Engineer: What chemical problem does this site on the target, the head-to-tail stopper, pose for a binder?

Analyst: It mixes two demands. An exposed strand offers backbone groups that want hydrogen-bonding partners, while greasy and aromatic side chains next to it want to be covered. Charged residues of both signs sit close by, so a binder has to bury oil without stranding charge. Every structure and every ranking we discuss is a model's computation, not a laboratory measurement, so whether any of these designs truly binds is unknown.

Engineer: Here are the two chains, each numbered from its first residue.
Target: MATTTPDRVTVQPAGAATCDVCQGRVDTSSTVTFADGTYSRRCSTHEDAKFDRAGVRRPLPATDIAPNTRVRLIGSQGYTGTFIRYYAPMPSGKRNVEVRWDRADVVMTVLETQIEAI
Starting binder, 75 residues: MEKEVLAQLAKYYDKDGEERLAIMILYKIGEGRYELDVRIYKDGKVISRLIYFIRVKNPKNLSTFVFEFVMSIIQ

Computed backbone of the complex, before any changes:
Amino acid sequence: MATTTPDRVTVQPAGAATCDVCQGRVDTSSTVTFADGTYSRRCSTHEDAKFDRAGVRRPLPATDIAPNTRVRLIGSQGYTGTFIRYYAPMPSGKRNVEVRWDRADVVMTVLETQIEAI
Amino acid sequence: MEKEVLAQLAKYYDKDGEERLAIMILYKIGEGRYELDVRIYKDGKVISRLIYFIRVKNPKNLSTFVFEFVMSIIQ
């Protein structure tokens, strides 16, 4: 049975995490994404590419929200709506999304990180 | 081509023990299409700028909705 380590695709700064190589807890980490659609959380020591074969790799957990899915604004109690679509990614890799908000029947964009499916 | 200002609001608020100022301007940019431009100030300097695109058939009370919406996000 052949096992290969996929090439890394991106390395992005992240917040507090447990390193998937050494299990050490750090306040500032990096997320390494691999070509097979997995990712790994790394402390500064284990961000180096020589460690790409080491440690745990996790499947990317998020799937795109389907059109017409009910969503809410994270951290706010009064804003629910219906998801419409994603826009193309910004240079940061994040996407704006269109939501039709219930309260005013208004379509208004927000960042994809500001909403969640209900 | 020229944006039409429909409403604007300047509102001080506290975040993490620090005073901030949000200046929010709602523009009409076409039939049924609007843009909300938000600038956040701390100590007299712009620390963030947020731009939202809006589509709505009837803009009655639109400014109230979008200003409240943004305040719920930034606080």
């Amino acid at each position: 049975m052949a096992t290969t380590t996929p090439d890394r695709v991106t390395v992005q700064p992240a917040g507090a995490a447990t390193c998937d190589v050494c299990q050490g807890r750090v306040d500032t980490s990096s997320t390494v994404t691999f070509a097979d659609g997995t990712y790994s959380r790394r402390c500064s020591t284990h961000e180096d590419a020589k460690f790409d074969r080491a440690g745990v790799r996790r499947p990317l957990p998020a799937t795109d929200i389907a059109p017409n899915t009910r969503v809410r604004l994270i951290g706010s109690q009064g804003y629910t709506g219906t998801f419409i679509r994603y826009y193309a990614p910004m240079p940061s890799g994040k996407r704006n999304v269109e939501v039709r908000w219930d309260r005013a029947d208004v379509v208004m964009t927000v960042l994809e990180t500001q909403i969640e499916a209900i | 081509m020229e944006k039409e200002v429909l409403a604007q609001l300047a509102k001080y608020y506290d975040k993490d023990g620090e005073e901030r100022l949000a200046i929010m301007i709602l523009y009409k940019i076409g039939e049924g299409r609007y843009e909300l431009d938000v600038r956040i100030y701390k100590d007299g300097k712009v620390i963030s700028r947020l731009i939202y695109f809006i589509r709505v058939k009837n803009p009655k009370n639109l400014s109230t909705f979008v200003f409240e919406f943004v305040m719920s996000i930034i606080q």

Engineer: How does the starting binder meet the target?

Analyst: With one strand and one helix. In the binder's strand 4, the backbones of F53 and R55 pair with target T109 and V107, Y52 and I54 pack on target M108, and R55 forms a salt bridge with target E98 while sitting near target R85, a like charge. V56 follows in a loop, against target V106. In the binder's helix 1, F65 covers target Y79, W101, R103, A104 and V106, F69 covers L73, Y79, W101, M108 and V110, and E68 pairs with target R103. I'll call the best design so far the parent; at first, that is this one.

Engineer: Start with the helix. What does F65V+V66A do?

Analyst: This variant ranks worse, so the parent stays. F65 has broad contact with the target's aromatic and greasy patch, while V66 only grazes M108. The variant has no reliable predicted pose, so its new contacts can't be read. Both substitutions shrink a greasy side chain, which probably leaves less surface buried, but the pair can't be separated here.

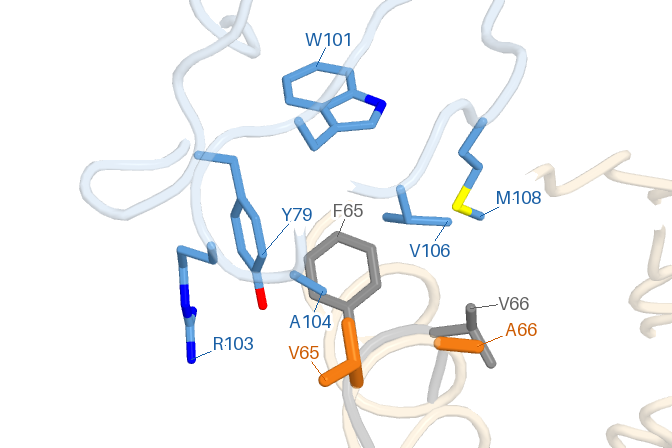
Binder F65V+V66A laid onto the earlier pose, with the old side chains gray, the new ones orange and target residues including Y79, W101, V106 and M108 blue. Only one of the repeated predictions is pictured each time, with dashes for its possible hydrogen bonds; a bond that most other predictions lack is treated as absent in the text.

Engineer: And F53K+F65K, which puts a lysine on the strand and another on the helix?

Analyst: It ranks worse, and the parent is unchanged. In the parent, F53 pairs with target T109 through its backbone and F65 lies on the patch around target W101 and V106. The model again gives no dependable pose. A likely reason is that lysine's charge is costly to bury against greasy residues, though the result doesn't say which lysine matters more.

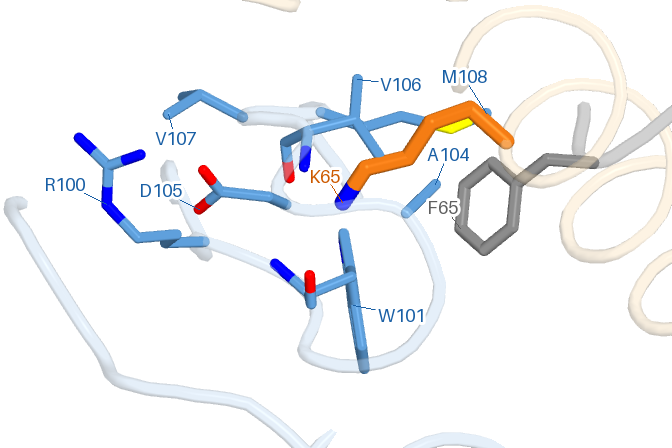
Binder F65K, from the F53K+F65K variant, laid onto the earlier pose near target W101, A104, V106 and M108.

Engineer: What about I54S+F65M, with a small polar residue on the strand and a flexible greasy one on the helix?

Analyst: That variant also ranks worse and is not carried forward. I54 packs on target M108 in the parent, and F65 covers the aromatic patch. With no trustworthy pose for the variant, the replacements' contacts are unknown. Serine is smaller and more polar than isoleucine, and methionine lacks phenylalanine's ring; either change could plausibly hurt.

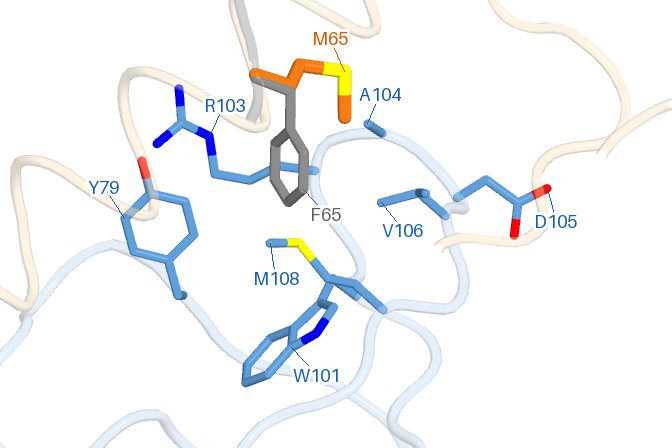
Binder F65M, from the I54S+F65M variant, laid onto the earlier pose near target Y79, W101, R103 and V106.

Engineer: Near the end of helix 1, what happens with S72E?

Analyst: S72E ranks better and becomes the parent. S72 makes only marginal contact with target L73, S76 and Y79. E72 hydrogen-bonds to target S76 and packs on S76 and Y79. The longer side chain probably helps by reaching target residues that serine hardly meets.

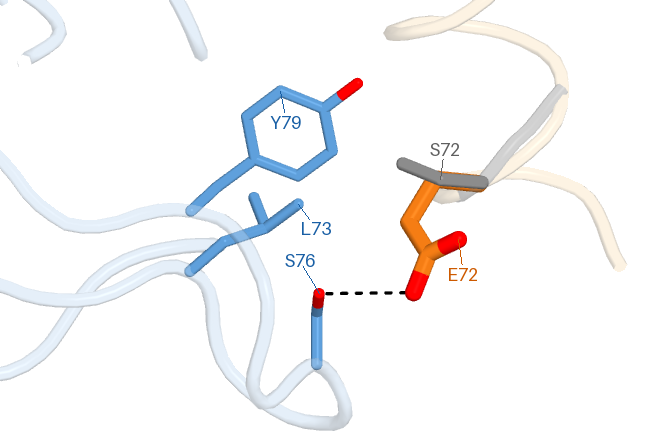
Binder S72E beside target L73, S76 and Y79, with the old binder laid onto the new pose.

Engineer: On that parent, F69Y adds one hydroxyl to the helix's other large aromatic residue. Does it matter?

Analyst: It ranks worse, so the S72E design remains the parent. Y69 still packs on the five target residues F69 touches: L73, Y79, W101, M108 and V110. Its backbone also hydrogen-bonds to target Y79. Elsewhere, binder L62 loses target V106 and V66 loses M108. The added polar group may fit poorly in such a greasy pocket.

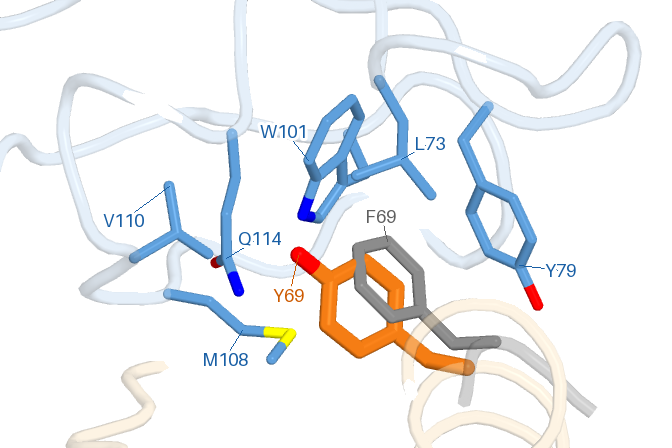
Binder F69Y among target L73, Y79, W101, M108 and V110.

Engineer: Now F53K by itself, in the middle of strand 4?

Analyst: Alone, F53K ranks worse and is set aside. Yet the listed contacts are identical: both residues pack on target T109 and keep the backbone hydrogen bonds to it. The contacts therefore don't explain the drop. Trading a greasy ring for a charged chain is a possible cause, no more.

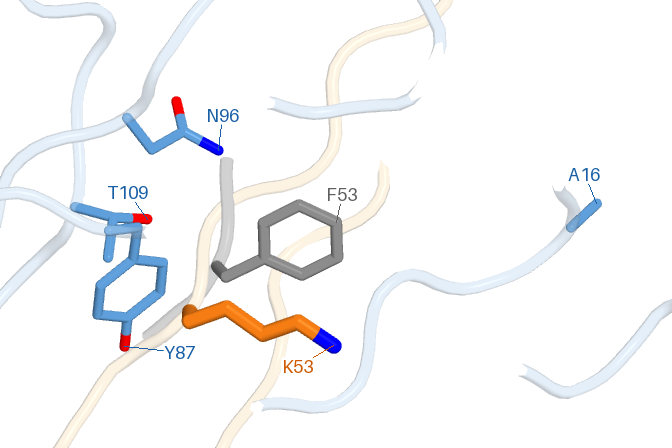
Binder F53K near target A16, Y87, N96 and T109.

Engineer: One residue earlier on the strand, what does Y52T do?

Analyst: The Y52T variant ranks worse, and the parent holds. Both Y52 and T52 pack on target M108, and T52's side chain adds hydrogen bonds to T109, including its backbone. Binder F69 gains a backbone hydrogen bond to target Y79, but V66 loses its packing on M108. The new polar contacts evidently don't make up for the change; threonine's smaller size may be why.

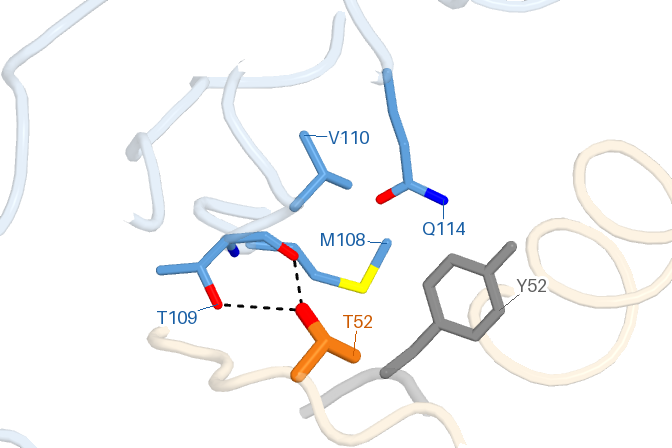
Binder Y52T near target M108, T109, V110 and Q114.

Engineer: How about V56T+F69L, one substitution in the loop after the strand and one on the helix?

Analyst: Together they rank better, and this variant is the new parent. V56 packs on target V106; T56 keeps that and adds a side-chain hydrogen bond to the backbone of target D105. F69 gives way to L69, which holds Y79, W101 and M108 but drops L73 and V110. Binder E72 now packs on L73. The gained hydrogen bond may help, but the pair can't show how much each substitution contributes.

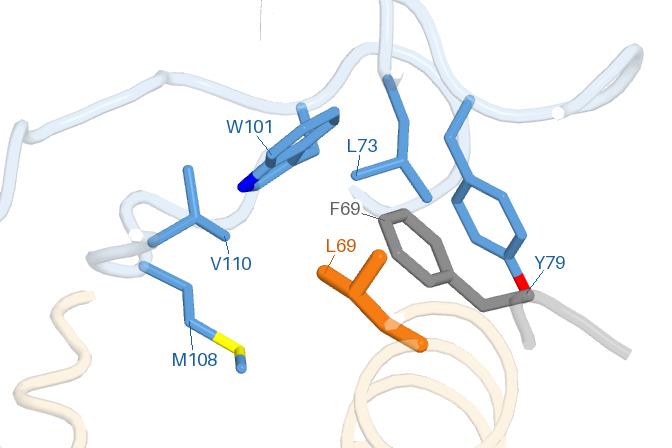
Binder F69L, from the V56T+F69L variant, near target L73, Y79, W101, M108 and V110.

Engineer: With T56 and L69 in place, is F53L any different from F53?

Analyst: F53L ranks about the same, so it isn't adopted. Both side chains pack on target Y87, and both backbones hydrogen-bond with T109. Leucine is also greasy, which probably explains why it can stand in for phenylalanine here.

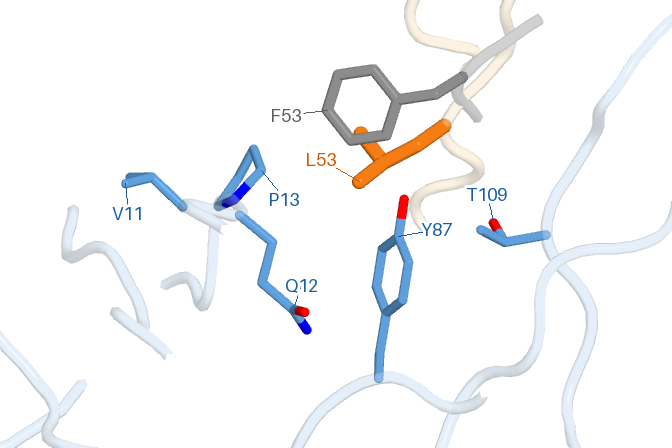
Binder F53L near target Q12, P13, Y87 and T109.

Engineer: Does Y52T fare differently on this parent?

Analyst: Here Y52T ranks far worse, and the parent stays. T52 still packs on target M108 and its side chain hydrogen-bonds to T109. However, the neighboring binder residue F53 loses its backbone hydrogen bonds with T109. That loss of strand pairing is a plausible reason for the larger fall.

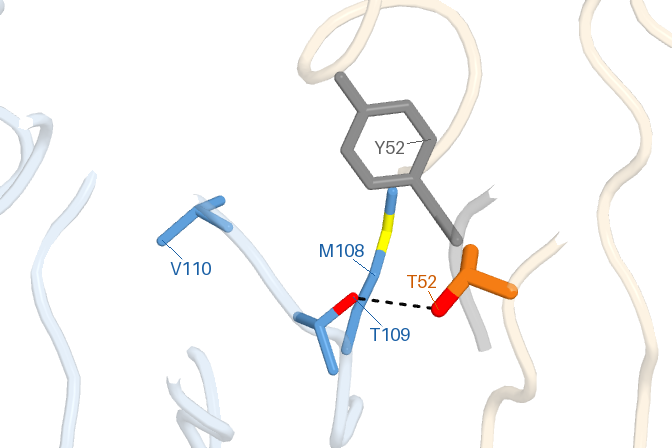
Binder Y52T on the newer parent, near target M108, T109 and V110.

Engineer: Next, I51H+L69W: a histidine on the strand and a bulkier aromatic on the helix?

Analyst: This pair ranks far worse, leaving the parent as it was. I51 only grazes target T109, and H51 has no steady contact. W69 touches more than L69 does, adding target L73 and V110 and a backbone hydrogen bond to Y79. Binder Y52 also gains target V110 and Q114. Against that, binder F53 loses a backbone hydrogen bond to T109 and V66 loses M108. Tryptophan's bulk may disturb the fit, but H51 could share the blame.

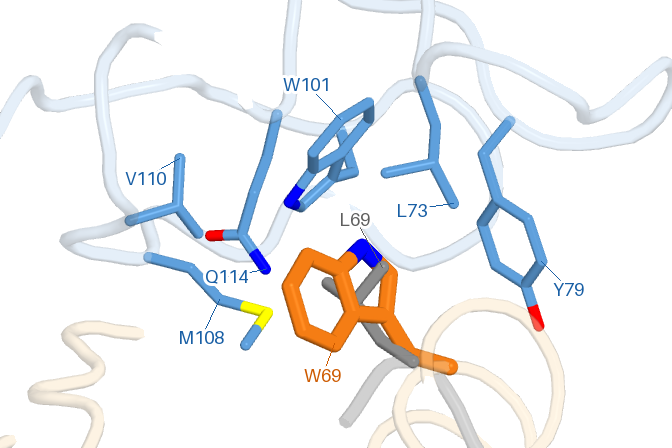
Binder L69W, from the I51H+L69W variant, near target L73, Y79, W101, M108 and V110.

Engineer: What does F53H+T56M do, at the strand's center and in the loop?

Analyst: F53H+T56M ranks worse and goes no further. H53 keeps the backbone hydrogen bonds with target T109 and packs on it, but loses Y87. M56 still packs on target V106 without T56's hydrogen bond to the backbone of D105, since methionine's side chain is greasy. Binder L62 also loses V106. Either substitution, or both, could be responsible.

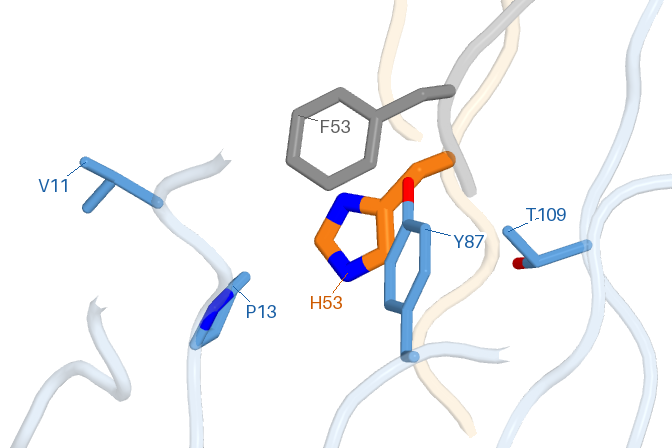
Binder F53H, from the F53H+T56M variant, near target V11, P13, Y87 and T109.

Engineer: Can F65V alone tell us more about that helix position?

Analyst: By itself, F65V ranks worse, so F65 stays in the parent. F65 packs on target Y79, W101, R103, A104 and V106; V65 keeps only A104. Binder L62 loses V106, and the salt bridge between binder E68 and target R103 disappears. Valine is probably just too small to cover this patch.

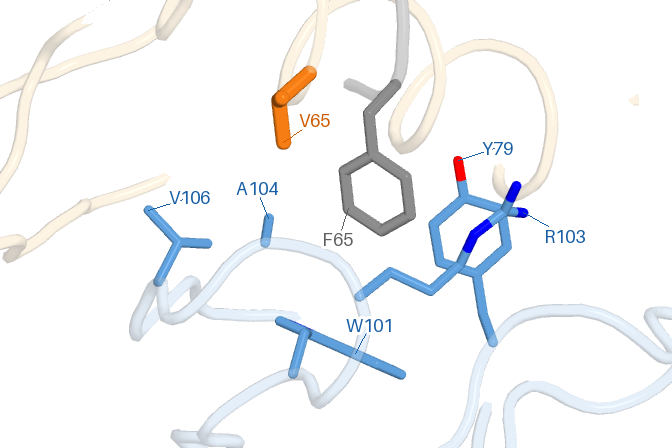
Binder F65V near target Y79, W101, R103, A104 and V106.

Engineer: L36T lies on strand 3, away from the main contacts. Does it register?

Analyst: Hardly: L36T ranks about the same, and the parent is kept. L36 barely meets target M108, and T36 has no steady target contact. With so little contact to lose, a flat result is unsurprising.

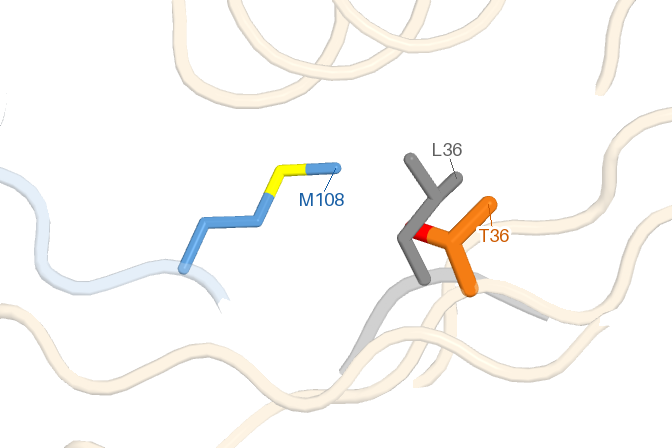
Binder L36T near target M108.

Engineer: Back on strand 4, what about Y52H+F53L?

Analyst: Y52H+F53L ranks better and becomes the parent. H52 keeps Y52's packing on target M108 and adds a side-chain hydrogen bond to the backbone of T109. L53 keeps its own backbone pairing with T109 and packs on Q12 and P13 as well as Y87. Nearby, binder L50 gains M90 and L111, and I51 gains P13, while F65 gives up R103. Since F53L alone made little difference on the previous parent, H52 may matter, alone or in combination.

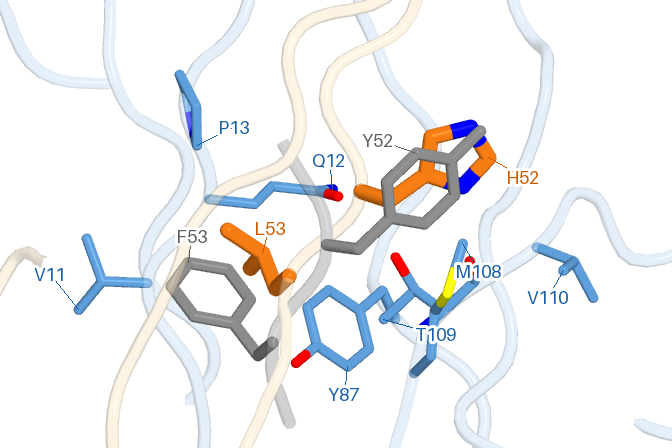
Binder Y52H+F53L near target Q12, P13, Y87, M108 and T109.

Engineer: On the helix, does E72N keep what the glutamate provides?

Analyst: E72N ranks about the same, so E72 remains. E72 packs on target L73, S76 and Y79 and hydrogen-bonds to S76. N72 packs on Y79 and hydrogen-bonds to it instead. Binder E68 also gains contact with Y79, and L69 with L73. Those gains may offset the losses; asparagine is polar too, though shorter and uncharged.

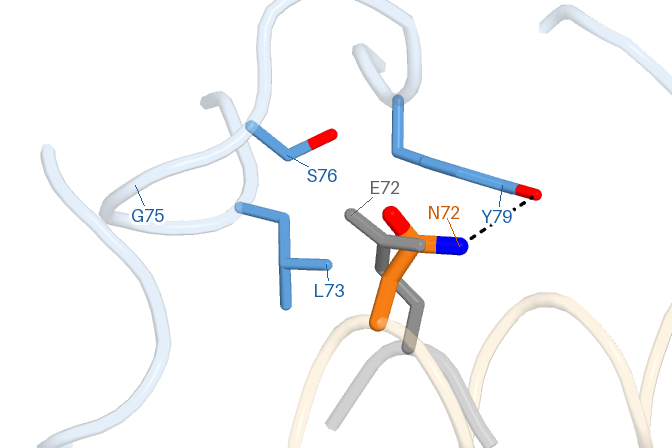
Binder E72N near target L73, G75, S76 and Y79.

Engineer: What if R55N+V66F changes the strand's arginine and a helix valine together?

Analyst: That variant ranks far worse, and the parent is retained. R55 has a salt bridge with target E98, packing on V107 and backbone pairing with V107, but it also sits near target R85 and R100, both like charges. V66 packs on M108. The variant yields no confident pose, so its contacts can't explain the fall or divide it between the two substitutions.

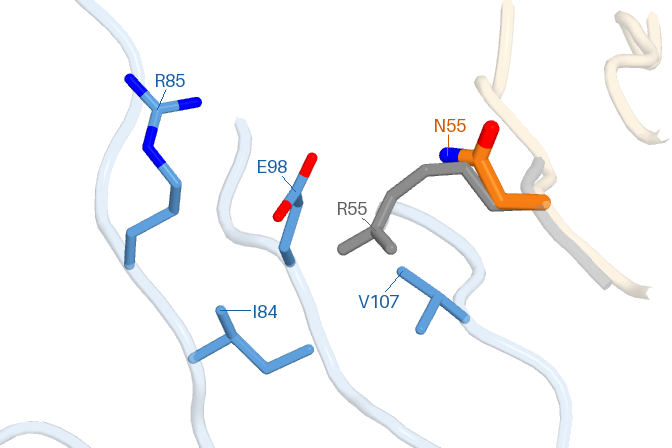
Binder R55N, from the R55N+V66F variant, near target I84, R85, E98 and V107.

Engineer: How do the conservative changes L53I+I73V compare?

Analyst: L53I+I73V ranks about the same and is not taken up. I53 keeps target P13, Y87 and the backbone pairing with T109, swapping Q12 for packing on T109. V73 keeps target L73 and Q114 but loses V110. All four side chains are greasy, so the similar result is reasonable.

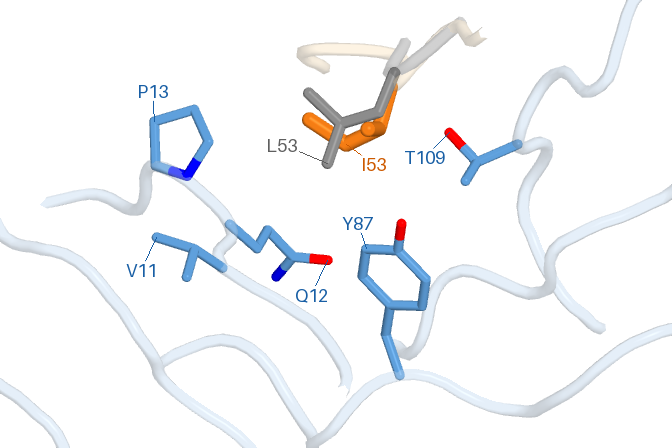
Binder L53I, from the L53I+I73V variant, near target Q12, P13, Y87 and T109.

Engineer: And R55F, which removes the arginine's charge altogether?

Analyst: R55F ranks better and is the new parent. F55 keeps the packing on target V107 and the backbone pairing with it. The salt bridge to target E98 is lost, but so is the crowding of like charges near R85 and R100, and relief from that repulsion may outweigh the lost bridge. Binder L50 also loses M90.

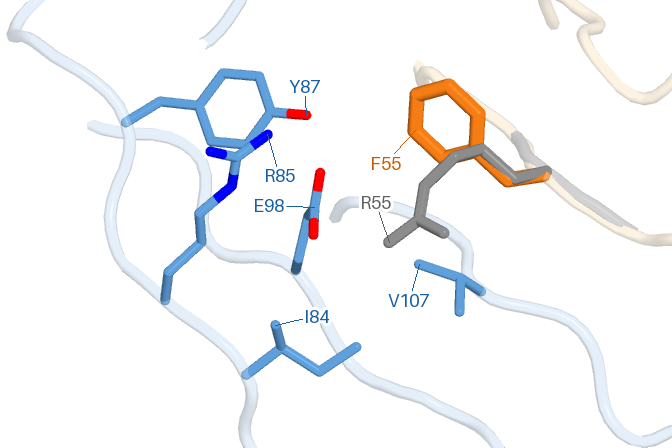
Binder R55F near target I84, R85, Y87, E98 and V107.

Engineer: Where does that leave the overall best?

Analyst: It is this last parent, which carries Y52H, F53L, R55F, V56T, F69L and S72E and ranks far better than the start in the predictions.
Final binder: MEKEVLAQLAKYYDKDGEERLAIMILYKIGEGRYELDVRIYKDGKVISRLIHLIFTKNPKNLSTFVFELVMEIIQ

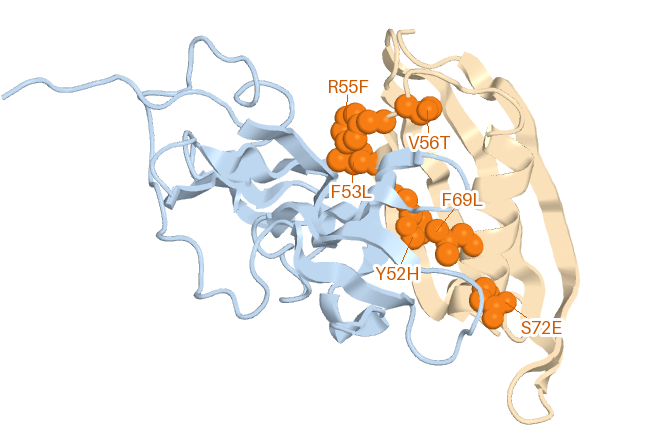
The whole final complex, with the target pale blue, the binder pale orange and the side chains that differ from the start as orange spheres.

Engineer: So what does this target want from a binder?

Analyst: The predictions favor a strand that pairs with the backbones of target V107 and T109, beside a helix that covers the greasy patch around Y79, W101, V106 and M108.

On the helix, binder position 65 wants a phenylalanine. Valine alone ranks worse, and lysine and methionine do too, though each came with another substitution. Position 69 calls for a greasy side chain without added polarity: tyrosine alone ranks worse, leucine is in a better pair and tryptophan in a far worse one. Position 72 suits a polar side chain that reaches target S76 or Y79; glutamate improves on serine, and asparagine roughly matches glutamate.

On the strand, position 53 favors greasy side chains. Leucine equals phenylalanine, isoleucine holds level within a pair, and lysine ranks worse even when its contacts look intact. At 52, threonine loses on two parents despite its hydrogen bonds, while histidine appears in a better pair. At 55, phenylalanine beats arginine, so an uncharged, greasy residue looks preferable near target R85 and R100. In the loop, threonine at 56 is promising for its hydrogen bond to the backbone of target D105, but it was never tested alone.

What to avoid is charge against the greasy surface, shrinking F65, and anything that disturbs the pairing with T109. Counting contacts isn't enough either: some variants gain hydrogen bonds or packing and still rank worse.